# Minibinder mutations against a DUF465 domain-containing protein

The target is a bacterial DUF465 domain-containing protein.

Target sequence: MERREEELIQQHLNHDDELKAVYEEHLQLKNKLLEYRSKHYLTLEEEMEEKRIHKLKLASKDRMMVILGRYQGRSLAGAAK

Starting binder sequence: SREEKKREARRIAREILRRFRRVLPDVSEFAEAIASDNFDDIIDYIVKLLDQVSGEDGREIDRLYKEFTKVVNEIN

Computed backbone of the complex, before any changes:
Amino acid sequence: MERREEELIQQHLNHDDELKAVYEEHLQLKNKLLEYRSKHYLTLEEEMEEKRIHKLKLASKDRMMVILGRYQGRSLAGAAK
Amino acid sequence: SREEKKREARRIAREILRRFRRVLPDVSEFAEAIASDNFDDIIDYIVKLLDQVSGEDGREIDRLYKEFTKVVNEIN
Repeated sequence: MERREEELIQQHLNHDDELKAVYEEHLQLKNKLLEYRSKHYLTLEEEMEEKRIHKLKLASKDRMMVILGRYQGRSLAGAAK
Repeated sequence: SREEKKREARRIAREILRRFRRVLPDVSEFAEAIASDNFDDIIDYIVKLLDQVSGEDGREIDRLYKEFTKVVNEIN
């Protein structure tokens, strides 16, 4: 995840429970992938699970970008106030 | 060196992109991740796109994927 995306997420975590939940899921998936990466050998089942987690991680990032997009619209509306 | 490993990772990712382009109609998000040098996103997109490829093409791309992840792990 890019630094600017991370900064934008951090700005909204305290007041957006949906964003916070998705971000925490994203971090849990990242940590699980690090566990697989530390192993010298993965079984076929572990390889399949690792790939599944990569797909879930990508989905969680996509979800966060959708949520953050709502703030871009709200920020424009707020500026008009 | 770190820069040599990054160059190797980019080379492998571009080969994977060429192979996906032969068989998939839309690889634009994957191509953008490569252009942005975003290795975490590159891995995620390879896995997503592999679900759409079968047969020998899928097996060859899976081999390159494993090589790519090994190289990326050596960067960190």

All structures and binding outcomes here are computed predictions, not measurements.

Step 1. Predicted effect of D40L+D41L on target engagement: greatly reduced relative to the starting binder, which remains the reference. In binder helix 3, D40 grazes target K57 and D41 forms a salt bridge with target K61. The variant has no reliable placement on the target. Leucine cannot pair with lysine's charge, a plausible cause, though the two mutations are not separated.

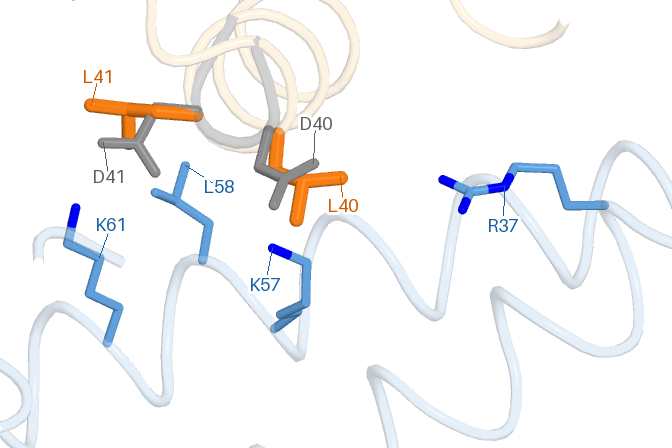
D40L+D41L overlaid on the reference pose near target K57 and K61, with old side chains gray, new ones orange and target residues blue. Throughout, dashed lines are the polar contacts of just the one model drawn; the description keeps to bonds found in a majority of the models.

Step 2. Variant I43H+K66Y is predicted to be strongly affinity-lowering. I43, in helix 3, rests against target H54, and K66, in helix 4, pairs with target E47. The mutations make the first site more polar and remove the charge from the second. No dependable complex emerges, and either could be responsible.

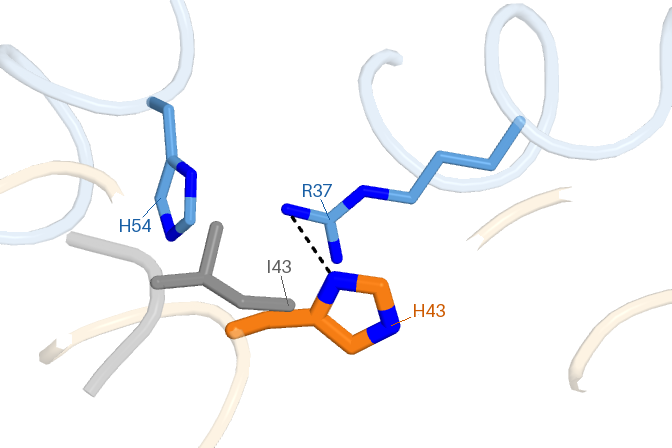
I43H with target R37 and H54.

Step 3. Swap in I43R+D44R and the binder is expected to bind far more weakly. Besides the I43 contact with target H54, this removes helix 3 residue D44, which hydrogen-bonds to H54, pairs with target K57 and lies against target L58. The variant's position is uncertain, but two arginines would probably be repelled by this lysine-rich surface.

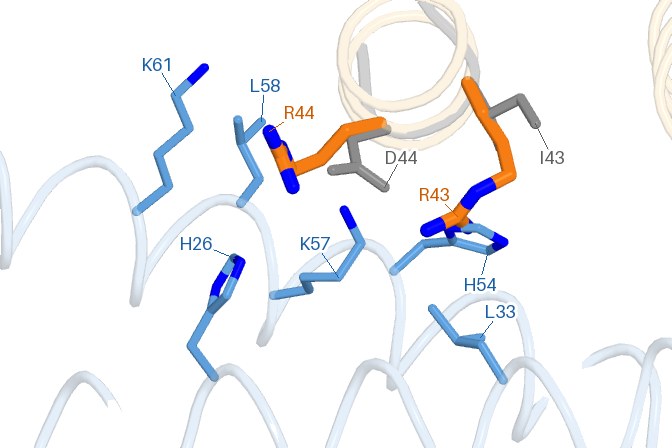
I43R+D44R overlaid on the reference pose near target H54, K57 and L58.

Step 4. Predicted consequence of N73G: greatly weakened binding. N73, in helix 4, lies against target R37 and hydrogen-bonds to it, and without it the binder does not dock convincingly. Glycine offers no side chain and tends to loosen helices, so the cost may lie in the contact, the fold or both.

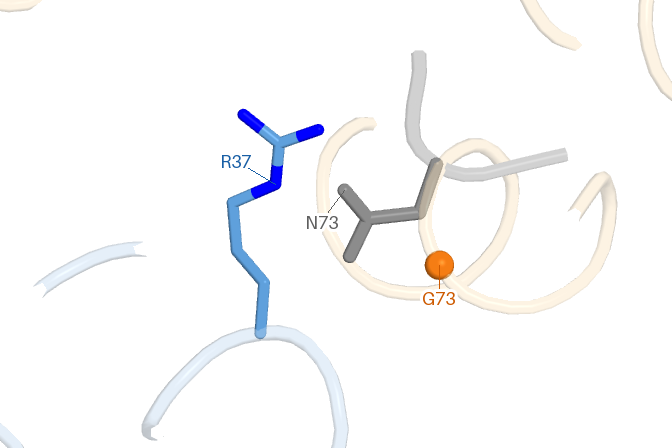
N73G with target R37.

Step 5. Predicted effect of S36N on target engagement: improved, and the variant becomes the reference. S36, in helix 2, has no consistent target contact, whereas N36 just reaches target E2. Nearby, binder N38 gains a hydrogen bond to E2. The benefit may therefore be indirect, coming from how the neighboring loop meets the target's N-terminus.

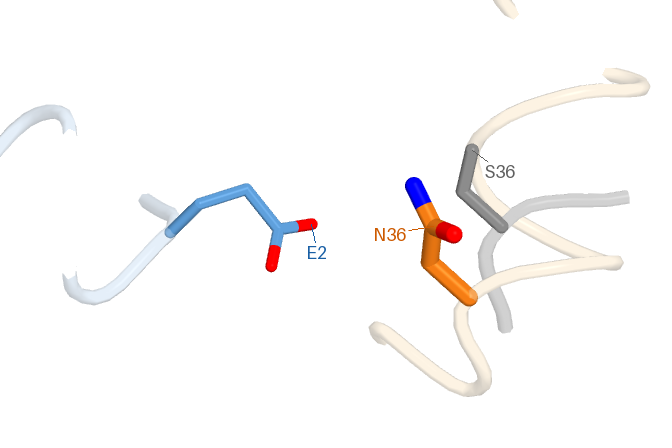
S36N with target E2.

Step 6. Variant D51Q+K66A is predicted to be strongly affinity-lowering. D51, in helix 3, leans on target K55 and forms a salt bridge with it, while K66 pairs with target E47. Neutral replacements can keep neither charge pair, which may be why no trustworthy binding mode is found. Their separate costs are unknown.

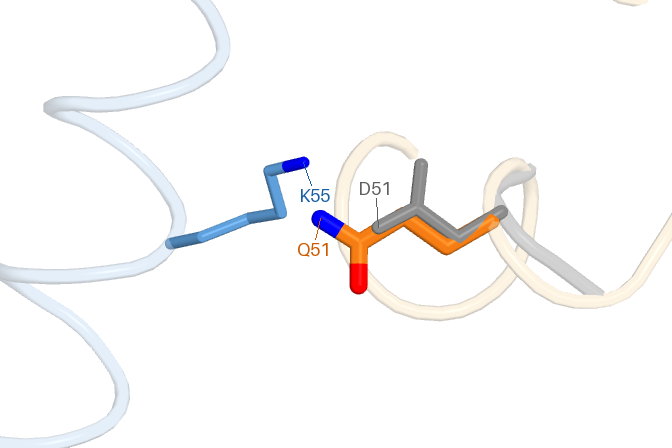
D51Q overlaid on the reference pose near target K55.

Step 7. Swap in N36S+K48F and the modelled binder ends up much weaker. The restored S36 hydrogen-bonds to target E2, and F48, in helix 3, touches target L58 as K48 did. Elsewhere, binder N38 loses its hydrogen bond to E2, binder Y65 leaves target K51, and N73 no longer lies against target R37. The bulky ring may shift the binder, but undoing step 5 could also contribute.

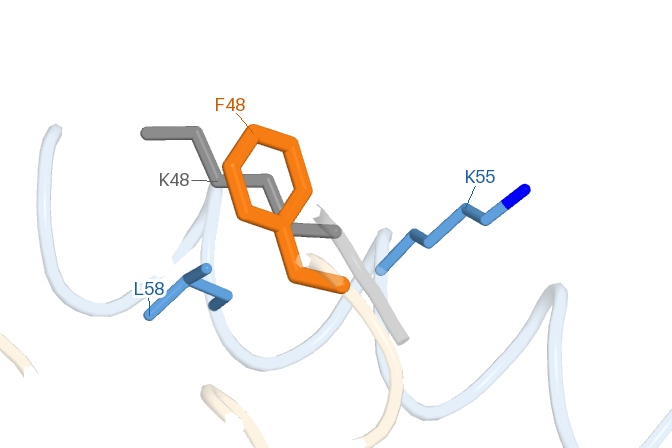
K48F with target K55 and L58.

Step 8. Predicted consequence of V47R+K48R: greatly weakened binding. V47, in helix 3, nestles among target K51, H54 and K55, with K48 beside target L58. The variant finds no credible pose. K48R keeps its charge, so the likelier problem is a long, positive side chain at 47 between target lysines, although the pair does not prove this.

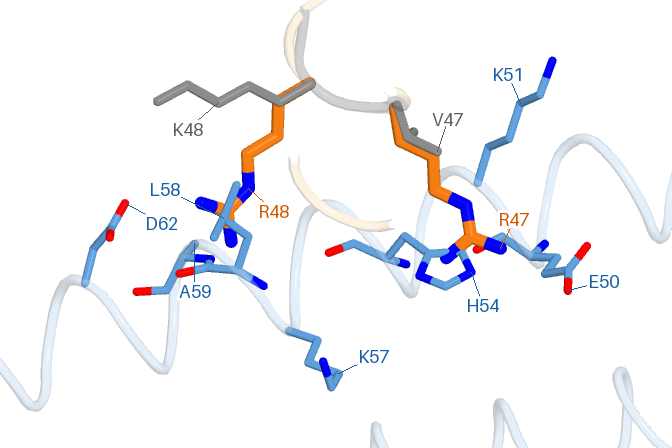
V47R+K48R overlaid on the reference pose near target K51, H54 and L58.

Step 9. Predicted effect of I34V+R59A on target engagement: improved, and both mutations enter the reference. Neither position 34 in helix 2 nor position 59 in helix 4 holds a lasting target contact before or after. The only new proximity puts binder D41 near target E5, an unfavorable meeting of like charges. The contacts do not explain the gain.

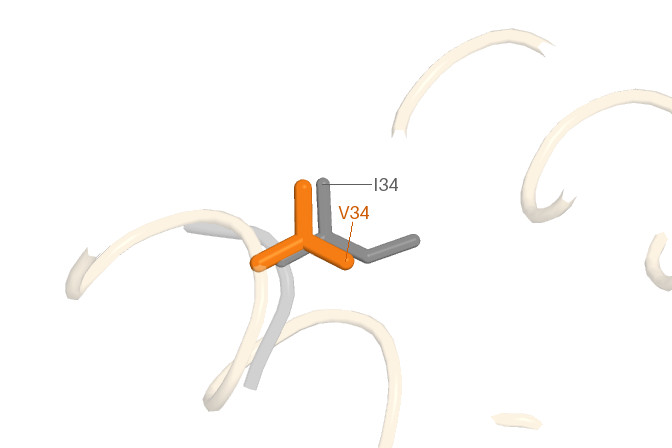
I34V, with no target residue close enough to draw.

Step 10. Variant E32R+N38D is predicted to be affinity-enhancing and becomes the reference. E32, in helix 2, has no regular partner, but R32 forms a salt bridge with target E2. In the loop, N38 touches and hydrogen-bonds to E2, whereas D38 hydrogen-bonds to the backbone of target M1 and E2 and rests against M1. Binder D41 is no longer close to the like charge of E2, while the N36 contact with E2 and the Y65 contact with target K51 drop out. Better charge matching at the target's N-terminus probably helps, but neither mutation can be credited alone.

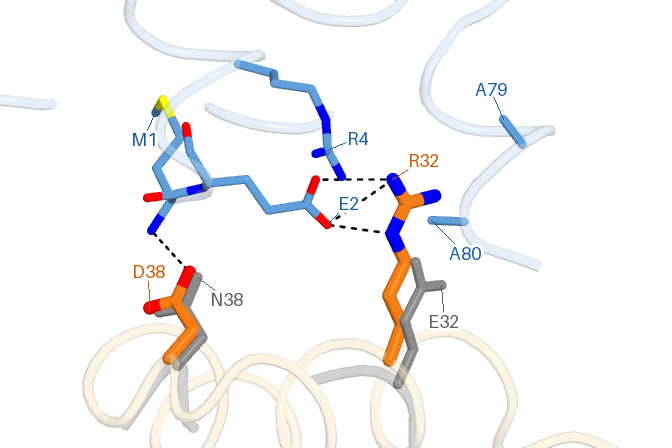
E32R+N38D with target M1, E2 and R4.

Step 11. Swap in D41E and the binder is expected to bind about as well as the reference, which is retained. Like D41, E41 hydrogen-bonds to the target M1 backbone, pairs with target K61 and sits near target E5. It also lies against K61, and binder D44 settles against target K57, but D38 loses part of its hold on M1 and E2, and V47 leaves target K55. Either acid appears to suit this site.

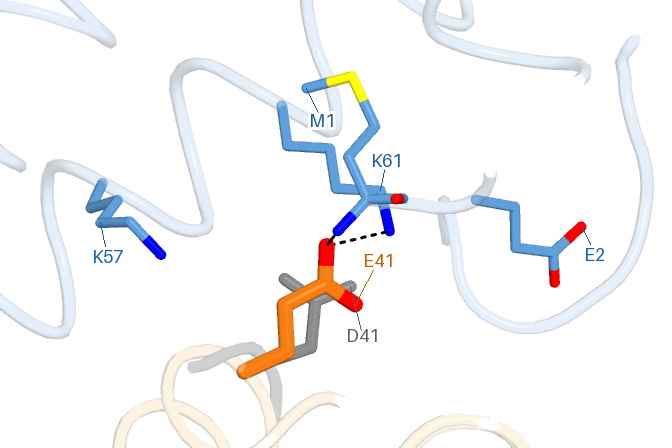
D41E with target M1, E2, K57 and K61.

Step 12. Predicted consequence of Y45S: greatly weakened binding. Y45, in helix 3, sets its ring against target L58, a hydrophobic spot on a largely charged surface. With serine, the complex is no longer modelled with confidence. A small polar side chain presumably cannot cover the leucine.

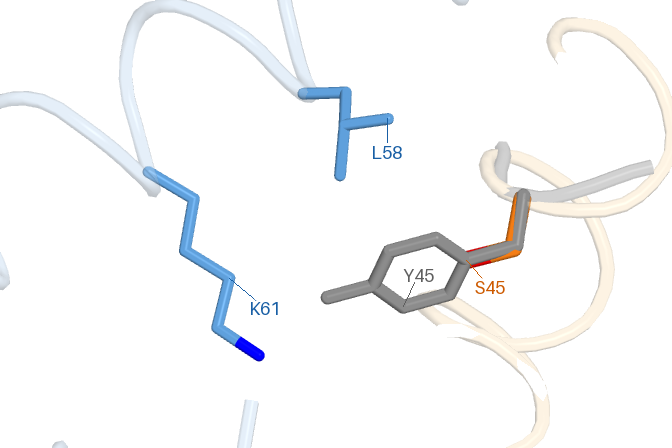
Y45S with target L58 and K61.

Step 13. Predicted effect of R32W+K66R on target engagement: reduced relative to the reference. W32 touches and hydrogen-bonds to target E2 but cannot keep the R32 salt bridge. K66 has no persistent contact in the current reference, and R66 restores the pairing with target E47. That new pair does not rescue the variant, which suggests, without isolating it, that the charge at 32 matters more.

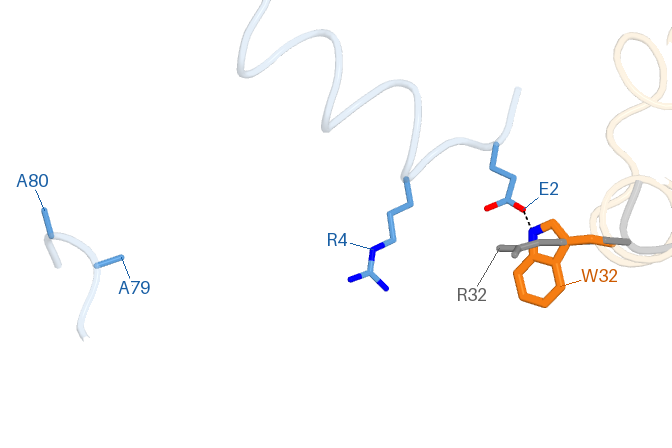
R32W with target E2 and R4.

Step 14. Variant V47Q is predicted to be strongly affinity-lowering. It replaces the valine lodged among target K51, H54 and K55, and no reliable pose remains. This single mutation shows that the site is sensitive even without an added charge. The histidine ring and lysine carbon chains seem to want a compact, nonpolar partner.

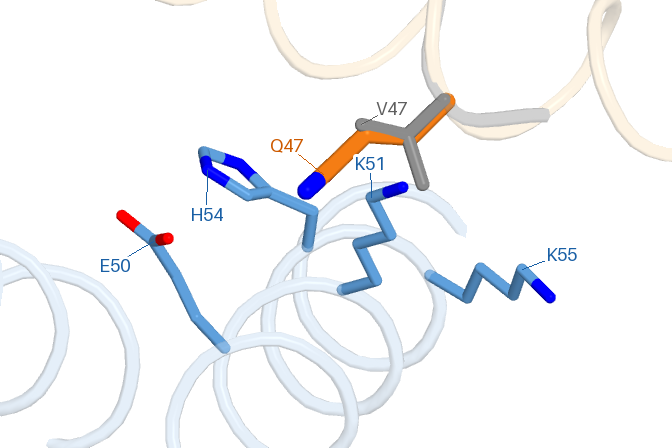
V47Q overlaid on the reference pose near target K51, H54 and K55.

Step 15. Swap in D26Y+I43K and the modelled binder ends up far weaker. Binder D26 is a loop residue with no sustained target contact, while I43 rests against target H54. The variant's placement is unresolved. As in steps 2 and 3, a polar or positive residue at 43 accompanies a large loss, but each time a second mutation is present.

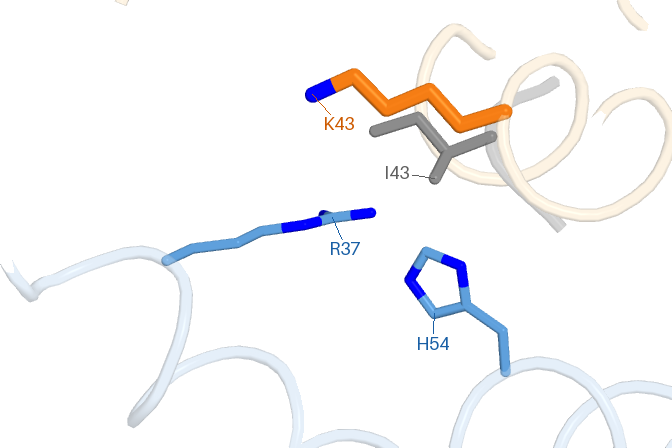
I43K with target R37 and H54.

Step 16. Predicted consequence of D26R: roughly preserved binding, and the reference stays as it is. Neither side chain at this loop position engages the target consistently. Binder D40 gains a salt bridge with target K57, with no clear benefit. Tolerance of a charge reversal here points toward I43K as the problem in step 15, though tyrosine could behave differently.

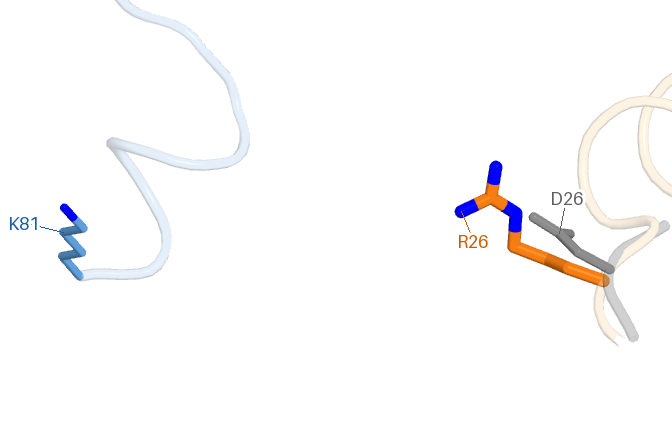
D26R with target K81.

Step 17. Predicted effect of R32E+V47I on target engagement: reduced relative to the reference. E32 puts a negative charge beside target E2, where R32 made a salt bridge. I47 keeps the valine's contacts with target K51, H54 and K55. Binder N36 regains contact with E2, but binder D62 loses its salt bridge to K51. Repulsion at 32 is a likely cause, and the extra bulk at 47 may add to it.

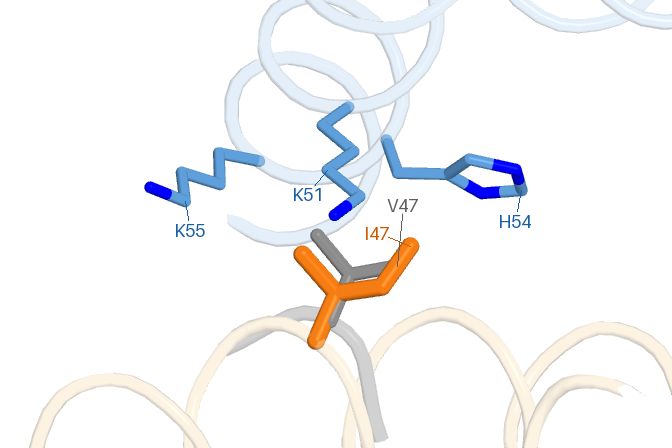
V47I with target K51, H54 and K55.

Step 18. Variant D38E+D62E is predicted to be roughly affinity-preserving and is not carried forward. E38 keeps the hydrogen bond to the target M1 backbone, gives up the one to target E2, and rests against E2 instead of M1. In helix 4, E62 pairs with target K51 as D62 does. Longer acids appear to be accommodated when the charges stay the same.

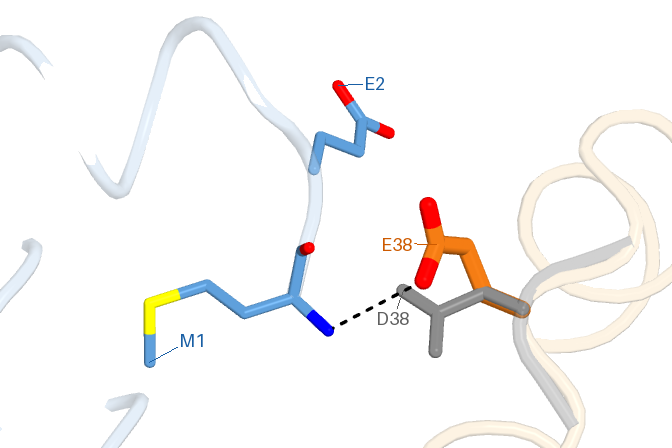
D38E with target M1 and E2.

Step 19. Swap in I43L+K48A and the binder is expected to bind more strongly, so this variant becomes the reference. Both direct contacts become lighter: L43 only brushes target H54 and R37, and A48 only brushes target L58. Meanwhile, binder D40 gains a salt bridge with target K57, and D44 settles against the same lysine. Removing a positive side chain while keeping 43 hydrophobic may let helix 3 seat better. However, each new K57 contact appeared without a gain in step 11 or 16, and neither mutation is tested alone.

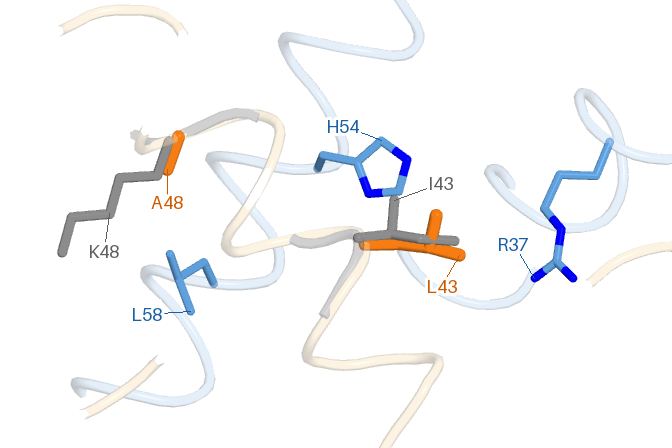
I43L+K48A with target R37, H54 and L58.

The step 19 design is the best overall. It carries E32R+I34V+S36N+N38D+I43L+K48A+R59A, has a confidently modelled interface and is predicted to bind far better than the starting design.

Final binder sequence: SREEKKREARRIAREILRRFRRVLPDVSEFARAVANDDFDDILDYIVALLDQVSGEDGAEIDRLYKEFTKVVNEIN

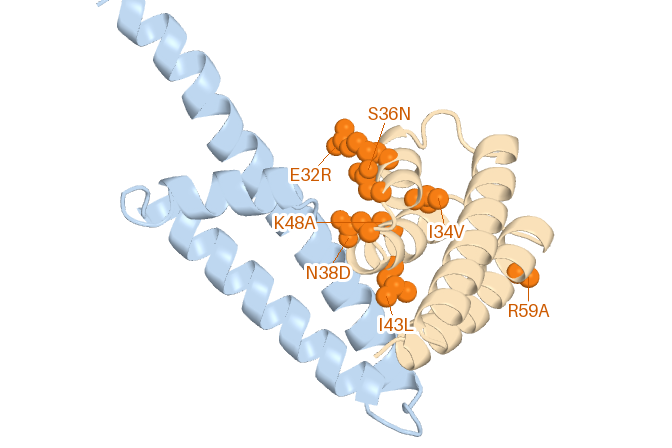
The final complex, with the target pale blue, the binder pale orange and side chains that differ from the start as orange spheres.

The predictions favor a binder whose helix 3 meets the target's lysines with acids: D40 and D44 for target K57, aspartate or glutamate at 41 for target K61, and D51 for target K55. Between these, they favor compact, nonpolar V47 against target K51, H54 and K55, and the Y45 ring over target L58. In helix 4, N73 holds target R37. Single mutations support the importance of binder positions 45, 47 and 73 most directly.

At the target's N-terminus, the predictions favor R32 and N36 facing target E2, with an acid at 38 accepting hydrogen bonds from the target backbone. On evidence from paired mutations, they also favor an aliphatic residue at 43 and a small one at 48. They disfavor removing the helix 3 acids, placing polar or positive side chains at 43 or 47, replacing Y45 with serine or N73 with glycine, and probably giving up the positive charge at 32.